# Editing an antibody Fv against ribosomal protein uL29

Target, bacterial large ribosomal subunit protein uL29: MKVKELRELTLEDLKSRISETRKELVDLRFQHAMRKLENTAKLKSTRRSLSRMLTVEAEMLDQAKEESSK

Starting Fv: VH: EVQLVESGGGLVQPGKSLKLSCEASGFTFSDFNMHWVRQAPGRGLESVAYILDNGSVQKYADAVKGRFTVSRDNAKNLLFLQMNILKSEDTAMYYCARDEDLSYYWGQGTMVTVSS VL: DIQMTQSPSSLPASLGDRVTINCQASQDVEKFVNWYQQKPGKAPKLLIYYTSKLADGVPSRFSGSGSGRDSSFTISSLESEDIGSYYCQQSFELPYTFGPGTKLEIK

Folding the sequences together gives this model.
């Protein structure tokens, strides 16, 4: 999902997607450790998705802090 | 073999600066978010700083905001912690940690002692 | 920030004992709880992630359970190399925060 699309989400929806992506990483990590993961590139792409989501979350949290301080 | 090796610790006077480094090897450094965690002698673990895998977002513990800066050089596999205006309460072992899918892989640490 | 507590803070035990350490979060963290072992003078080492999954190379005498606000860590039969401090950590929300630790000693 592109950063542009992520910015259109509410903070609550973005946090939900972050949670889902973290759960997927736990599963992929477990499959990899058990040597059952067929698509190891999926682990890398999932990490990058999470990184983009965390970037957008940080932007939204900074905006929310600025609005509440006014 | 995954390795994280911290360096740059030492004895320093209050008010002075110190820059810590962490050299990563055995994995694709730019794929991972990184953290600094510290442990004062005889004390528990405390998060200090966090940086996204691409370096675009940093977060800090309240105790170090405005004094510490985390950065990374993905081309050189290096993580940094610039520590300014050091205080005696900053005395601790400083660990570099790789965020490996919601858990930490730890370096060995580098000791920072802030004392007159 | 999510606060983590641990009990007990110190745990004397005999070889072969079953040892349990408890951890509580100030809010629901689902199953995003990790357990680390720290031997004296060494860096922490991951033992358990996602509440109950063993890290690579960790013996099966170690286990974890729980969800929500409460989790626990168990050593089924204590061995001499298990001496050290044990920390829980939530990884549900940044900043990831640690319990205060449990010092495990052989009596």
């Amino acid at each position: 999902m592109k950063v542009k699309e992520l910015r259109e989400l509410t903070l609550e929806d973005l946090k939900s997607r972050i949670s889902e992506t973290r759960k997927e990483l736990v599963d992929l990590r477990f499959q990899h450790a058990m040597r059952k993961l067929e698509n190891t590139a999926k682990l890398k792409s999932t990490r990058r998705s999470l990184s983009r989501m965390l970037t957008v979350e940080a932007e939204m949290l900074d905006q929310a802090k600025e609005e509440s301080s006014k | 073999e995954v390795q994280l090796v911290e360096s740059g610790g030492g004895l320093v006077q209050p008010g002075k600066s110190l820059k810590l480094s962490c050299e990563a090897s055995g994995f694709t450094f730019s794929d991972f978010n990184m953290h600094w965690v510290r442990q004062a002698p005889g004390r528990g673990l405390e998060s200090v700083a966090y940086i996204l895998d691409n370096g675009s977002v940093q977060k800090y513990a309240d105790a170090v905001k405005g004094r510490f800066t985390v950065s990374r050089d993905n081309a050189k596999n290096l993580l940094f912690l610039q520590m300014n205006i050091l205080k005696s309460e900053d005395t601790a072992m400083y660990y570099c940690a790789r965020d490996e899918d919601l858990s930490y892989y730890w370096g060995q640490g580098t000791m920072v002692t802030v004392s007159s | 920030d999510i606060q983590m507590t641990q009990s007990p803070s110190s745990l004397p035990a005999s070889l072969g004992d079953r040892v349990t350490i408890n951890c509580q979060a100030s809010q629901d963290v689902e199953k995003f709880v990790n357990w680390y072992q720290q031997k004296p003078g060494k860096a922490p080492k991951l033992l358990i992630y996602y509440t109950s999954k063993l890290a690579d190379g960790v013996p099966s005498r170690f286990s974890g359970s729980g969800s929500g606000r409460d989790s626990s860590f168990t050593i089924s039969s204590l061995e001499s190399e298990d001496i050290g401090s044990y920390y829980c950590q939530q990884s549900f929300e940044l900043p990831y925060t640690f319990g205060p630790g449990t010092k495990l000693e052989i009596k």

The site was helical and rich in basic residues, including Arg22, Arg29 and Arg47, interspersed with hydrophobic Leu25, Val26, Phe30, Leu50 and Leu54. Antibody residues are labelled heavy or light and numbered sequentially along each chain; unlabelled residues belong to the target.

All structures and changes in binding were computed, not measured. Each step was compared with the parent sequence, the best design up to that point.

## 1. Heavy Y50M, L52P and L102F

Heavy Tyr50 grazed Leu54, heavy Leu52 lay against Leu54 and Thr55, and heavy Leu102 met Arg22. The variant scored level with the parent sequence and was not kept. Heavy Phe102 additionally reached Leu25, Val26 and Leu50, perhaps offsetting the contacts lost at the other two positions.

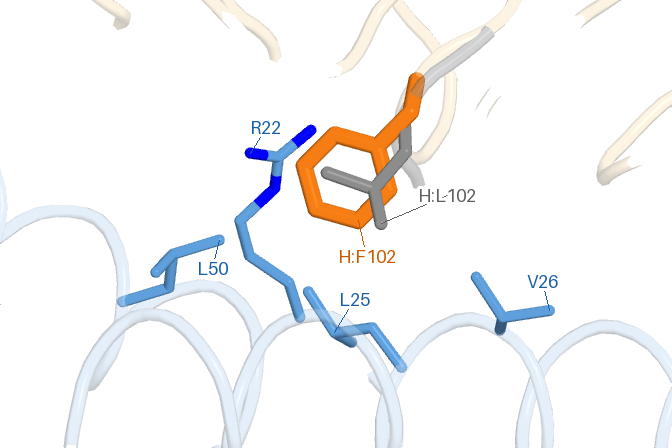
Heavy L102F beside Arg22, Leu25, Val26 and Leu50, with the old side chain gray, the new one orange and target residues blue. Only one of the repeated predictions is pictured each time, with dashes for its possible hydrogen bonds; some don't hold up in repeat predictions, and the text doesn't count them.

## 2. Heavy L52D and light F32L

Heavy Leu52 covered Leu54 and Thr55, while light Phe32 rested against Arg22 and Lys23. Replacing both was predicted to destabilize the complex. Heavy Asp52 only brushed Thr55, light Leu32 lost Lys23, and heavy Asp53 lost its hydrogen bond to Ser51. Polar contacts gained elsewhere apparently did not compensate.

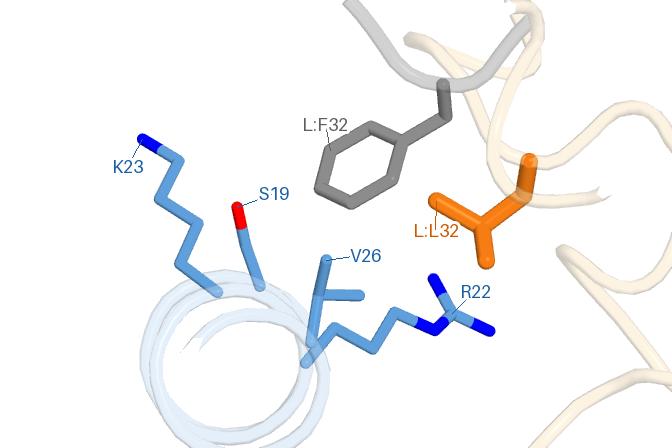
Light F32L with Ser19, Arg22, Lys23 and Val26.

## 3. Heavy D101N and light S91K

Heavy Asp101 touched Leu25 and Arg29 and formed a salt bridge with Arg47; light Ser91 skimmed Arg22. By the model, this variant was far less likely to bind, and it could not be placed reliably on the target. Removing an acid and adding a base may both have suited this positive surface poorly.

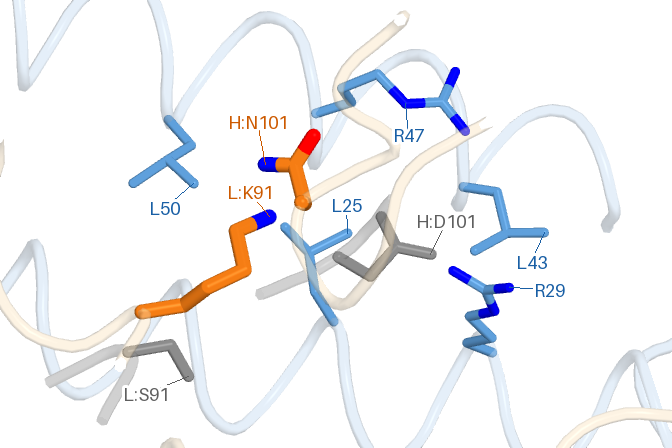
Heavy D101N and light S91K with Leu25, Arg29, Leu43, Arg47 and Leu50.

## 4. Heavy E100L and D101T

Heavy Glu100 made a backbone hydrogen bond to Arg29, and heavy Asp101 paired with Arg47. Predicted stability changed little, so the parent sequence stayed. The antibody shifted: heavy Leu100 made only glancing contacts, while heavy Thr101 met Leu50 and hydrogen-bonded to Ser51. New salt bridges from heavy Asp31 to Lys44 and Arg48 may have balanced the losses.

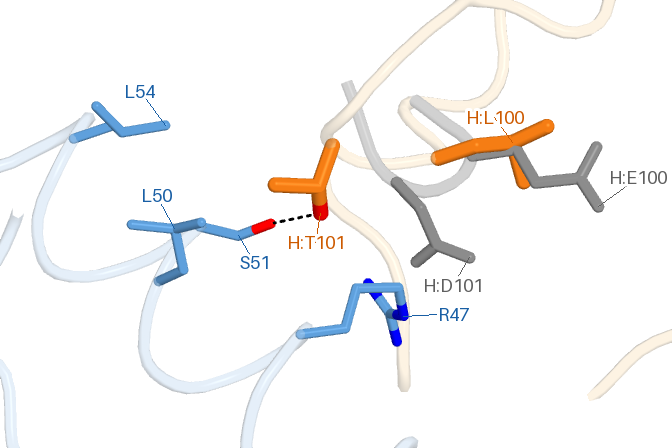
Heavy D101T and E100L with Arg47, Leu50, Ser51 and Leu54, the old antibody overlaid on the new pose.

## 5. Heavy L102Y and light S91I

Heavy Leu102 leaned on Arg22, which light Ser91 just reached. The pair scored neither above nor below the parent sequence and was dropped. Both new residues hydrogen-bonded to Arg22, and heavy Tyr102 also covered Leu25 and Val26. Losses elsewhere, including the bond from heavy Ser103 to Arg29, possibly cancelled these gains.

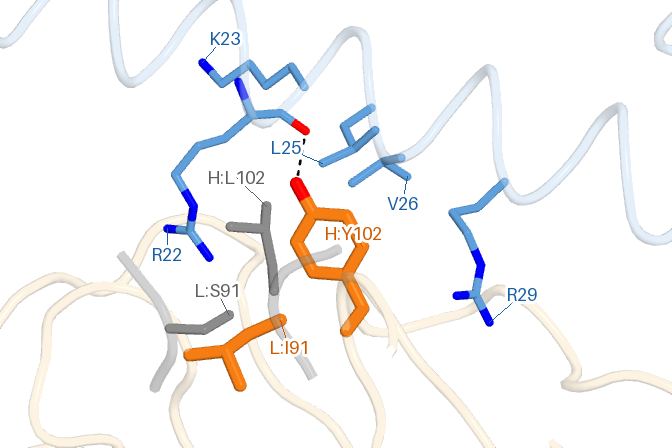
Heavy L102Y and light S91I with Arg22, Lys23, Leu25, Val26 and Arg29.

## 6. Heavy L102I, light F32L and light Y50Q

Heavy Leu102 contacted Arg22, light Phe32 spanned Arg22 and Lys23, and light Tyr50 covered Val26. This design scored below the parent sequence. Heavy Ile102 lost its contact, light Leu32 kept only Arg22, and light Gln50 scarcely reached Val26, suggesting too little packing along this helix.

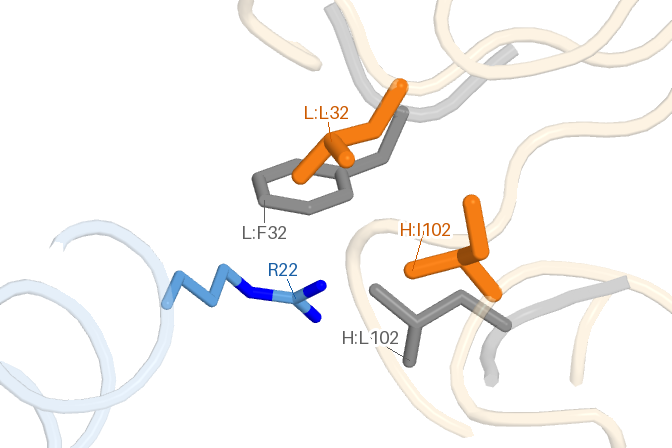
Light F32L and heavy L102I near Arg22, the old antibody overlaid on the new pose.

## 7. Light L94W and Y96E

Light Leu94 grazed Arg22 and Leu54, and light Tyr96 hydrogen-bonded to Arg22. The model found binding about equally likely, and the edits were not retained. Neither replacement held a lasting contact, so the original interactions were probably dispensable.

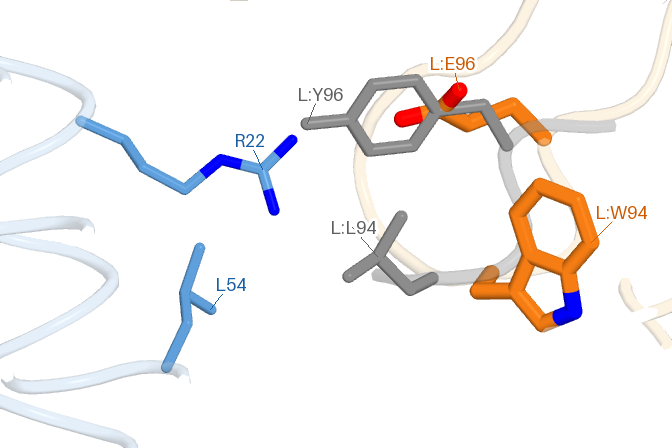
Light Y96E and L94W with Arg22 and Leu54.

## 8. Heavy S56G and light Y50S

Heavy Ser56 brushed Thr55, and light Tyr50 sat against Val26. With predicted stability essentially unchanged, the parent sequence remained. Heavy Gly56 made no lasting contact, but light Ser50 still met Val26, suggesting that a ring was unnecessary there.

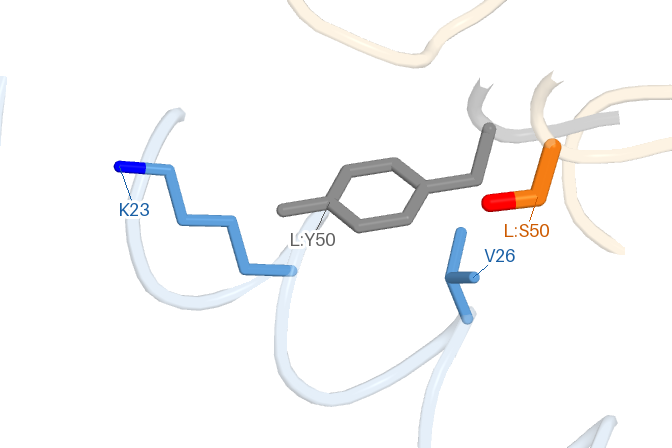
Light Y50S with Lys23 and Val26.

## 9. Heavy S56D, heavy D101N and light Y49Q

Heavy Ser56 skimmed Thr55, heavy Asp101 paired with Arg47, and framework residue light Tyr49 lay against Arg29. Together the edits were predicted to destabilize the complex. In a shifted pose, heavy Asn101 kept only Arg29, light Gln49 hardly reached it, and heavy Asp56 found no partner. The salt bridge had been lost without new packing at heavy 101, a possible cause.

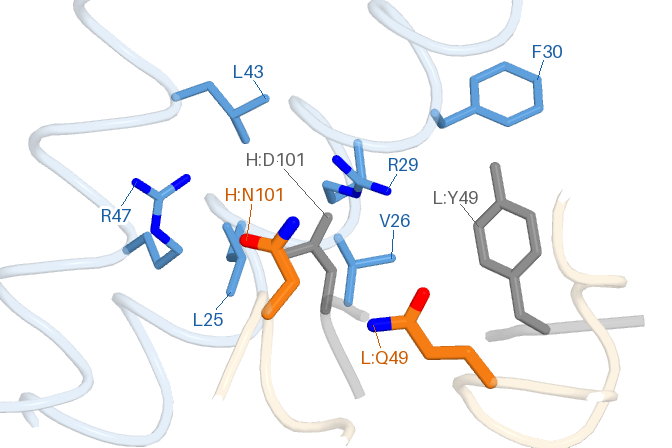
Heavy D101N and light Y49Q with Leu25, Val26, Arg29, Phe30, Leu43 and Arg47.

## 10. Heavy N33F and D101L

Heavy Asn33 lightly touched Ser51 and Leu54; heavy Asp101 contacted Leu25, Arg29 and Arg47. The variant scored above the parent sequence and replaced it. Heavy Phe33 covered Leu50, Ser51 and Leu54, while heavy Leu101 nestled against Arg29, Leu43 and Arg47, with a backbone hydrogen bond to Arg29. Burying nonpolar surface, including the arginine stems, plausibly outweighed the lost salt bridge, although neither edit was tested alone.

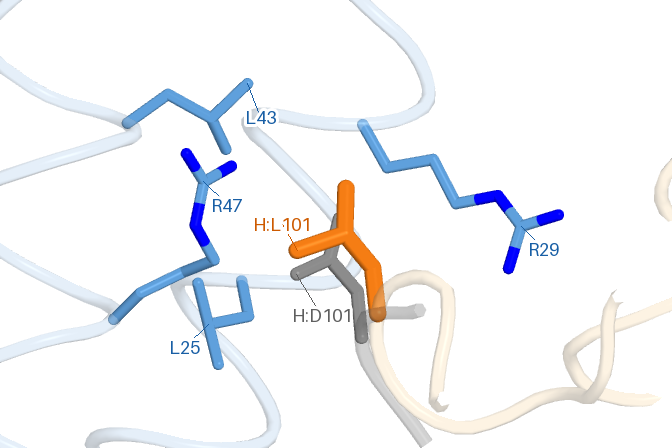
Heavy D101L with Leu25, Arg29, Leu43 and Arg47.

## 11. Light Y49W, K53W and F92K

Light Tyr49 met Arg29, light Lys53 met Phe30, and light Phe92 grazed Arg22. These edits were predicted to stabilize the complex and were carried forward. Both tryptophans contacted Phe30, light Trp49 retained Arg29, and light Lys92 made a backbone hydrogen bond to Arg22. Aromatic packing around Phe30 may have contributed.

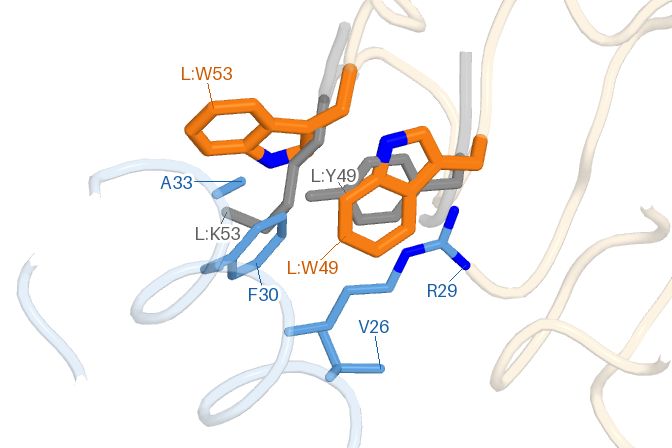
Light Y49W and K53W with Val26, Arg29, Phe30 and Ala33.

## 12. Heavy V57E and light S91T

Heavy Val57 rested on Thr55 and Ala58, and light Ser91 brushed Arg22. Binding became less likely, by the model. Heavy Glu57 kept only Ala58, while light Thr91 remained marginal. A carboxylate may have been a poor match for this small uncharged patch.

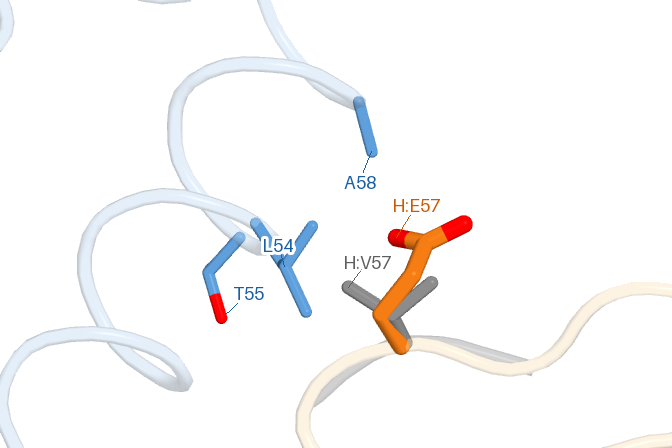
Heavy V57E with Leu54, Thr55 and Ala58.

## 13. Heavy L52I and light F32Q

Heavy Leu52 contacted Leu54, and light Phe32 contacted Arg22. The result scored below the parent sequence. Heavy Ile52 only grazed its neighbours, and light Gln32 left Arg22 and just reached Val26. The lost packing presumably outweighed new contacts from the light-chain tryptophans to Ala33 and Met34.

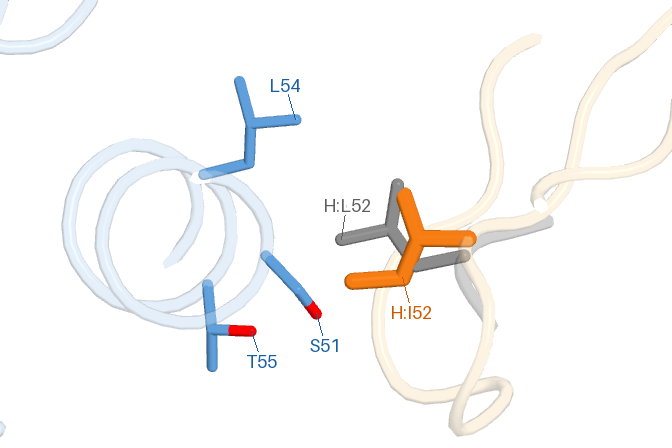
Heavy L52I with Ser51, Leu54 and Thr55.

## 14. Heavy L101I and light S91G

Heavy Leu101 lay among Leu25, Leu43 and Arg47, with a backbone hydrogen bond to Arg29; light Ser91 skimmed Arg22. No clear change in stability was predicted, and the edits were set aside. Heavy Ile101 met Leu25 and Arg29 and made a backbone bond to Arg22, apparently an equivalent fit. Light Gly91 stayed peripheral.

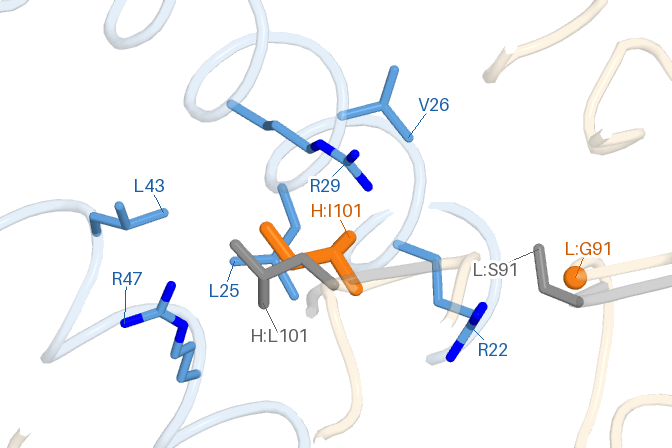
Heavy L101I and light S91G with Arg22, Leu25, Val26, Arg29, Leu43 and Arg47.

## 15. Light A55E and K92N

Light Ala55 had no lasting contact, and light Lys92 made a backbone hydrogen bond to Arg22. The variant scored on a par with the parent sequence and was not adopted. Light Asn92 preserved that bond, which evidently did not require lysine. Light Glu55 added a salt bridge to Arg29; the contacts did not explain why no gain followed.

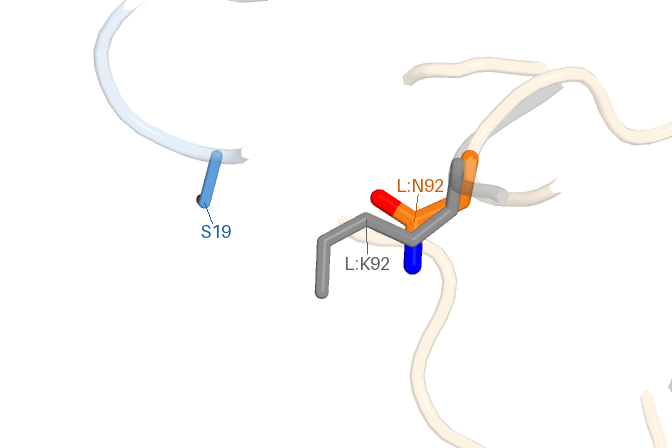
Light K92N with Ser19.

## 16. Heavy L101P and light W53Y

Heavy Leu101 contacted Leu25, Arg29, Leu43 and Arg47, while light Trp53 covered Phe30. By the model, this design was more likely to bind, and it became the parent sequence. Heavy Pro101 kept Leu25 and the backbone bond to Arg29, light Tyr53 kept Phe30, and heavy Glu100 gained a backbone bond to Arg47. Proline may have steadied the loop, though its effect was not isolated.

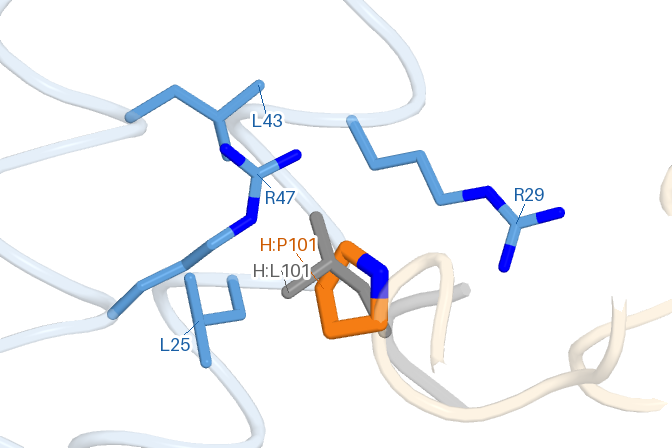
Heavy L101P with Leu25, Arg29, Leu43 and Arg47.

## 17. Heavy F32Y and light F32M

Heavy Phe32 lay against Arg47, and light Phe32 spanned Arg22, Lys23 and Val26. Predicted stability held roughly constant, and the parent sequence was retained. Heavy Tyr32 added a hydrogen bond to Arg47, perhaps compensating for light Met32 reaching only Arg22.

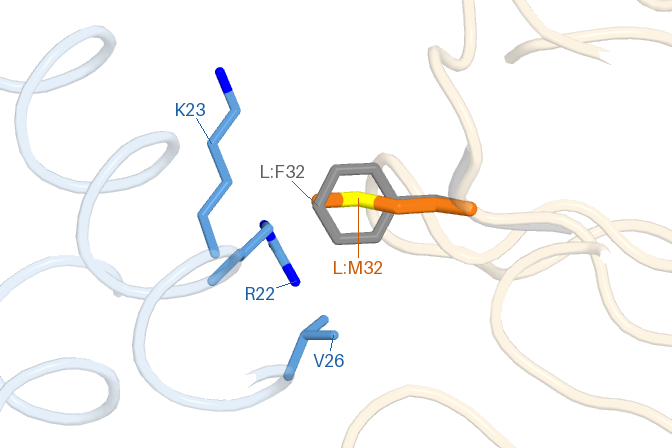
Light F32M with Arg22, Lys23 and Val26.

## The best design and the target's preferences

The best design came from step 16 and scored far above the start, with a confidently predicted interface. It carried heavy N33F and D101P and light Y49W, K53Y and F92K.

Final Fv: VH: EVQLVESGGGLVQPGKSLKLSCEASGFTFSDFFMHWVRQAPGRGLESVAYILDNGSVQKYADAVKGRFTVSRDNAKNLLFLQMNILKSEDTAMYYCARDEPLSYYWGQGTMVTVSS VL: DIQMTQSPSSLPASLGDRVTINCQASQDVEKFVNWYQQKPGKAPKLLIWYTSYLADGVPSRFSGSGSGRDSSFTISSLESEDIGSYYCQQSKELPYTFGPGTKLEIK

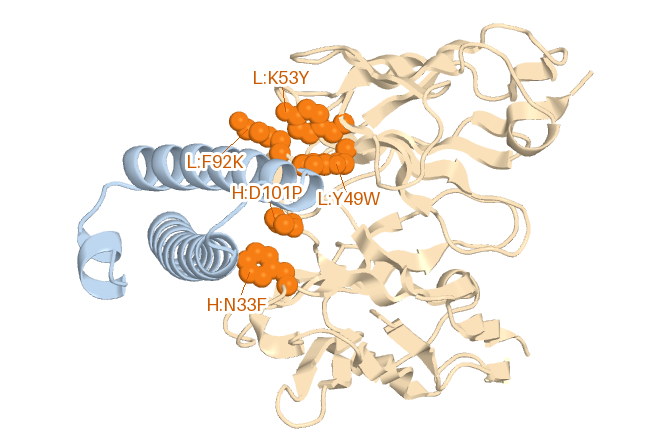
The final complex, with the target pale blue, the antibody pale orange and side chains differing from the start as orange spheres.

The predictions favored nonpolar packing on this basic target, although edits were always tested in groups. The favored side chains were an aromatic at heavy 33 over Leu50 and Leu54, proline at heavy 101 beside Leu25 (or, less so, leucine or isoleucine), and aromatics at light 49 and 53 around Phe30. They also supported keeping light Phe32 over Arg22, Lys23 and Val26, heavy Leu52 against Leu54, and heavy Val57 against Thr55 and Ala58.

Polar anchors completed the modelled interface: heavy Asp31 with Lys44 and Arg48, light Glu30 with Lys23, heavy Asp53 with Ser51, and heavy Ser103 with Arg29. Extra acids brought no clear predicted benefit. The model disfavored combinations containing aspartate or isoleucine at heavy 52, glutamate at heavy 57, leucine or glutamine at light 32, or asparagine at heavy 101, especially when the last accompanied lysine at light 91.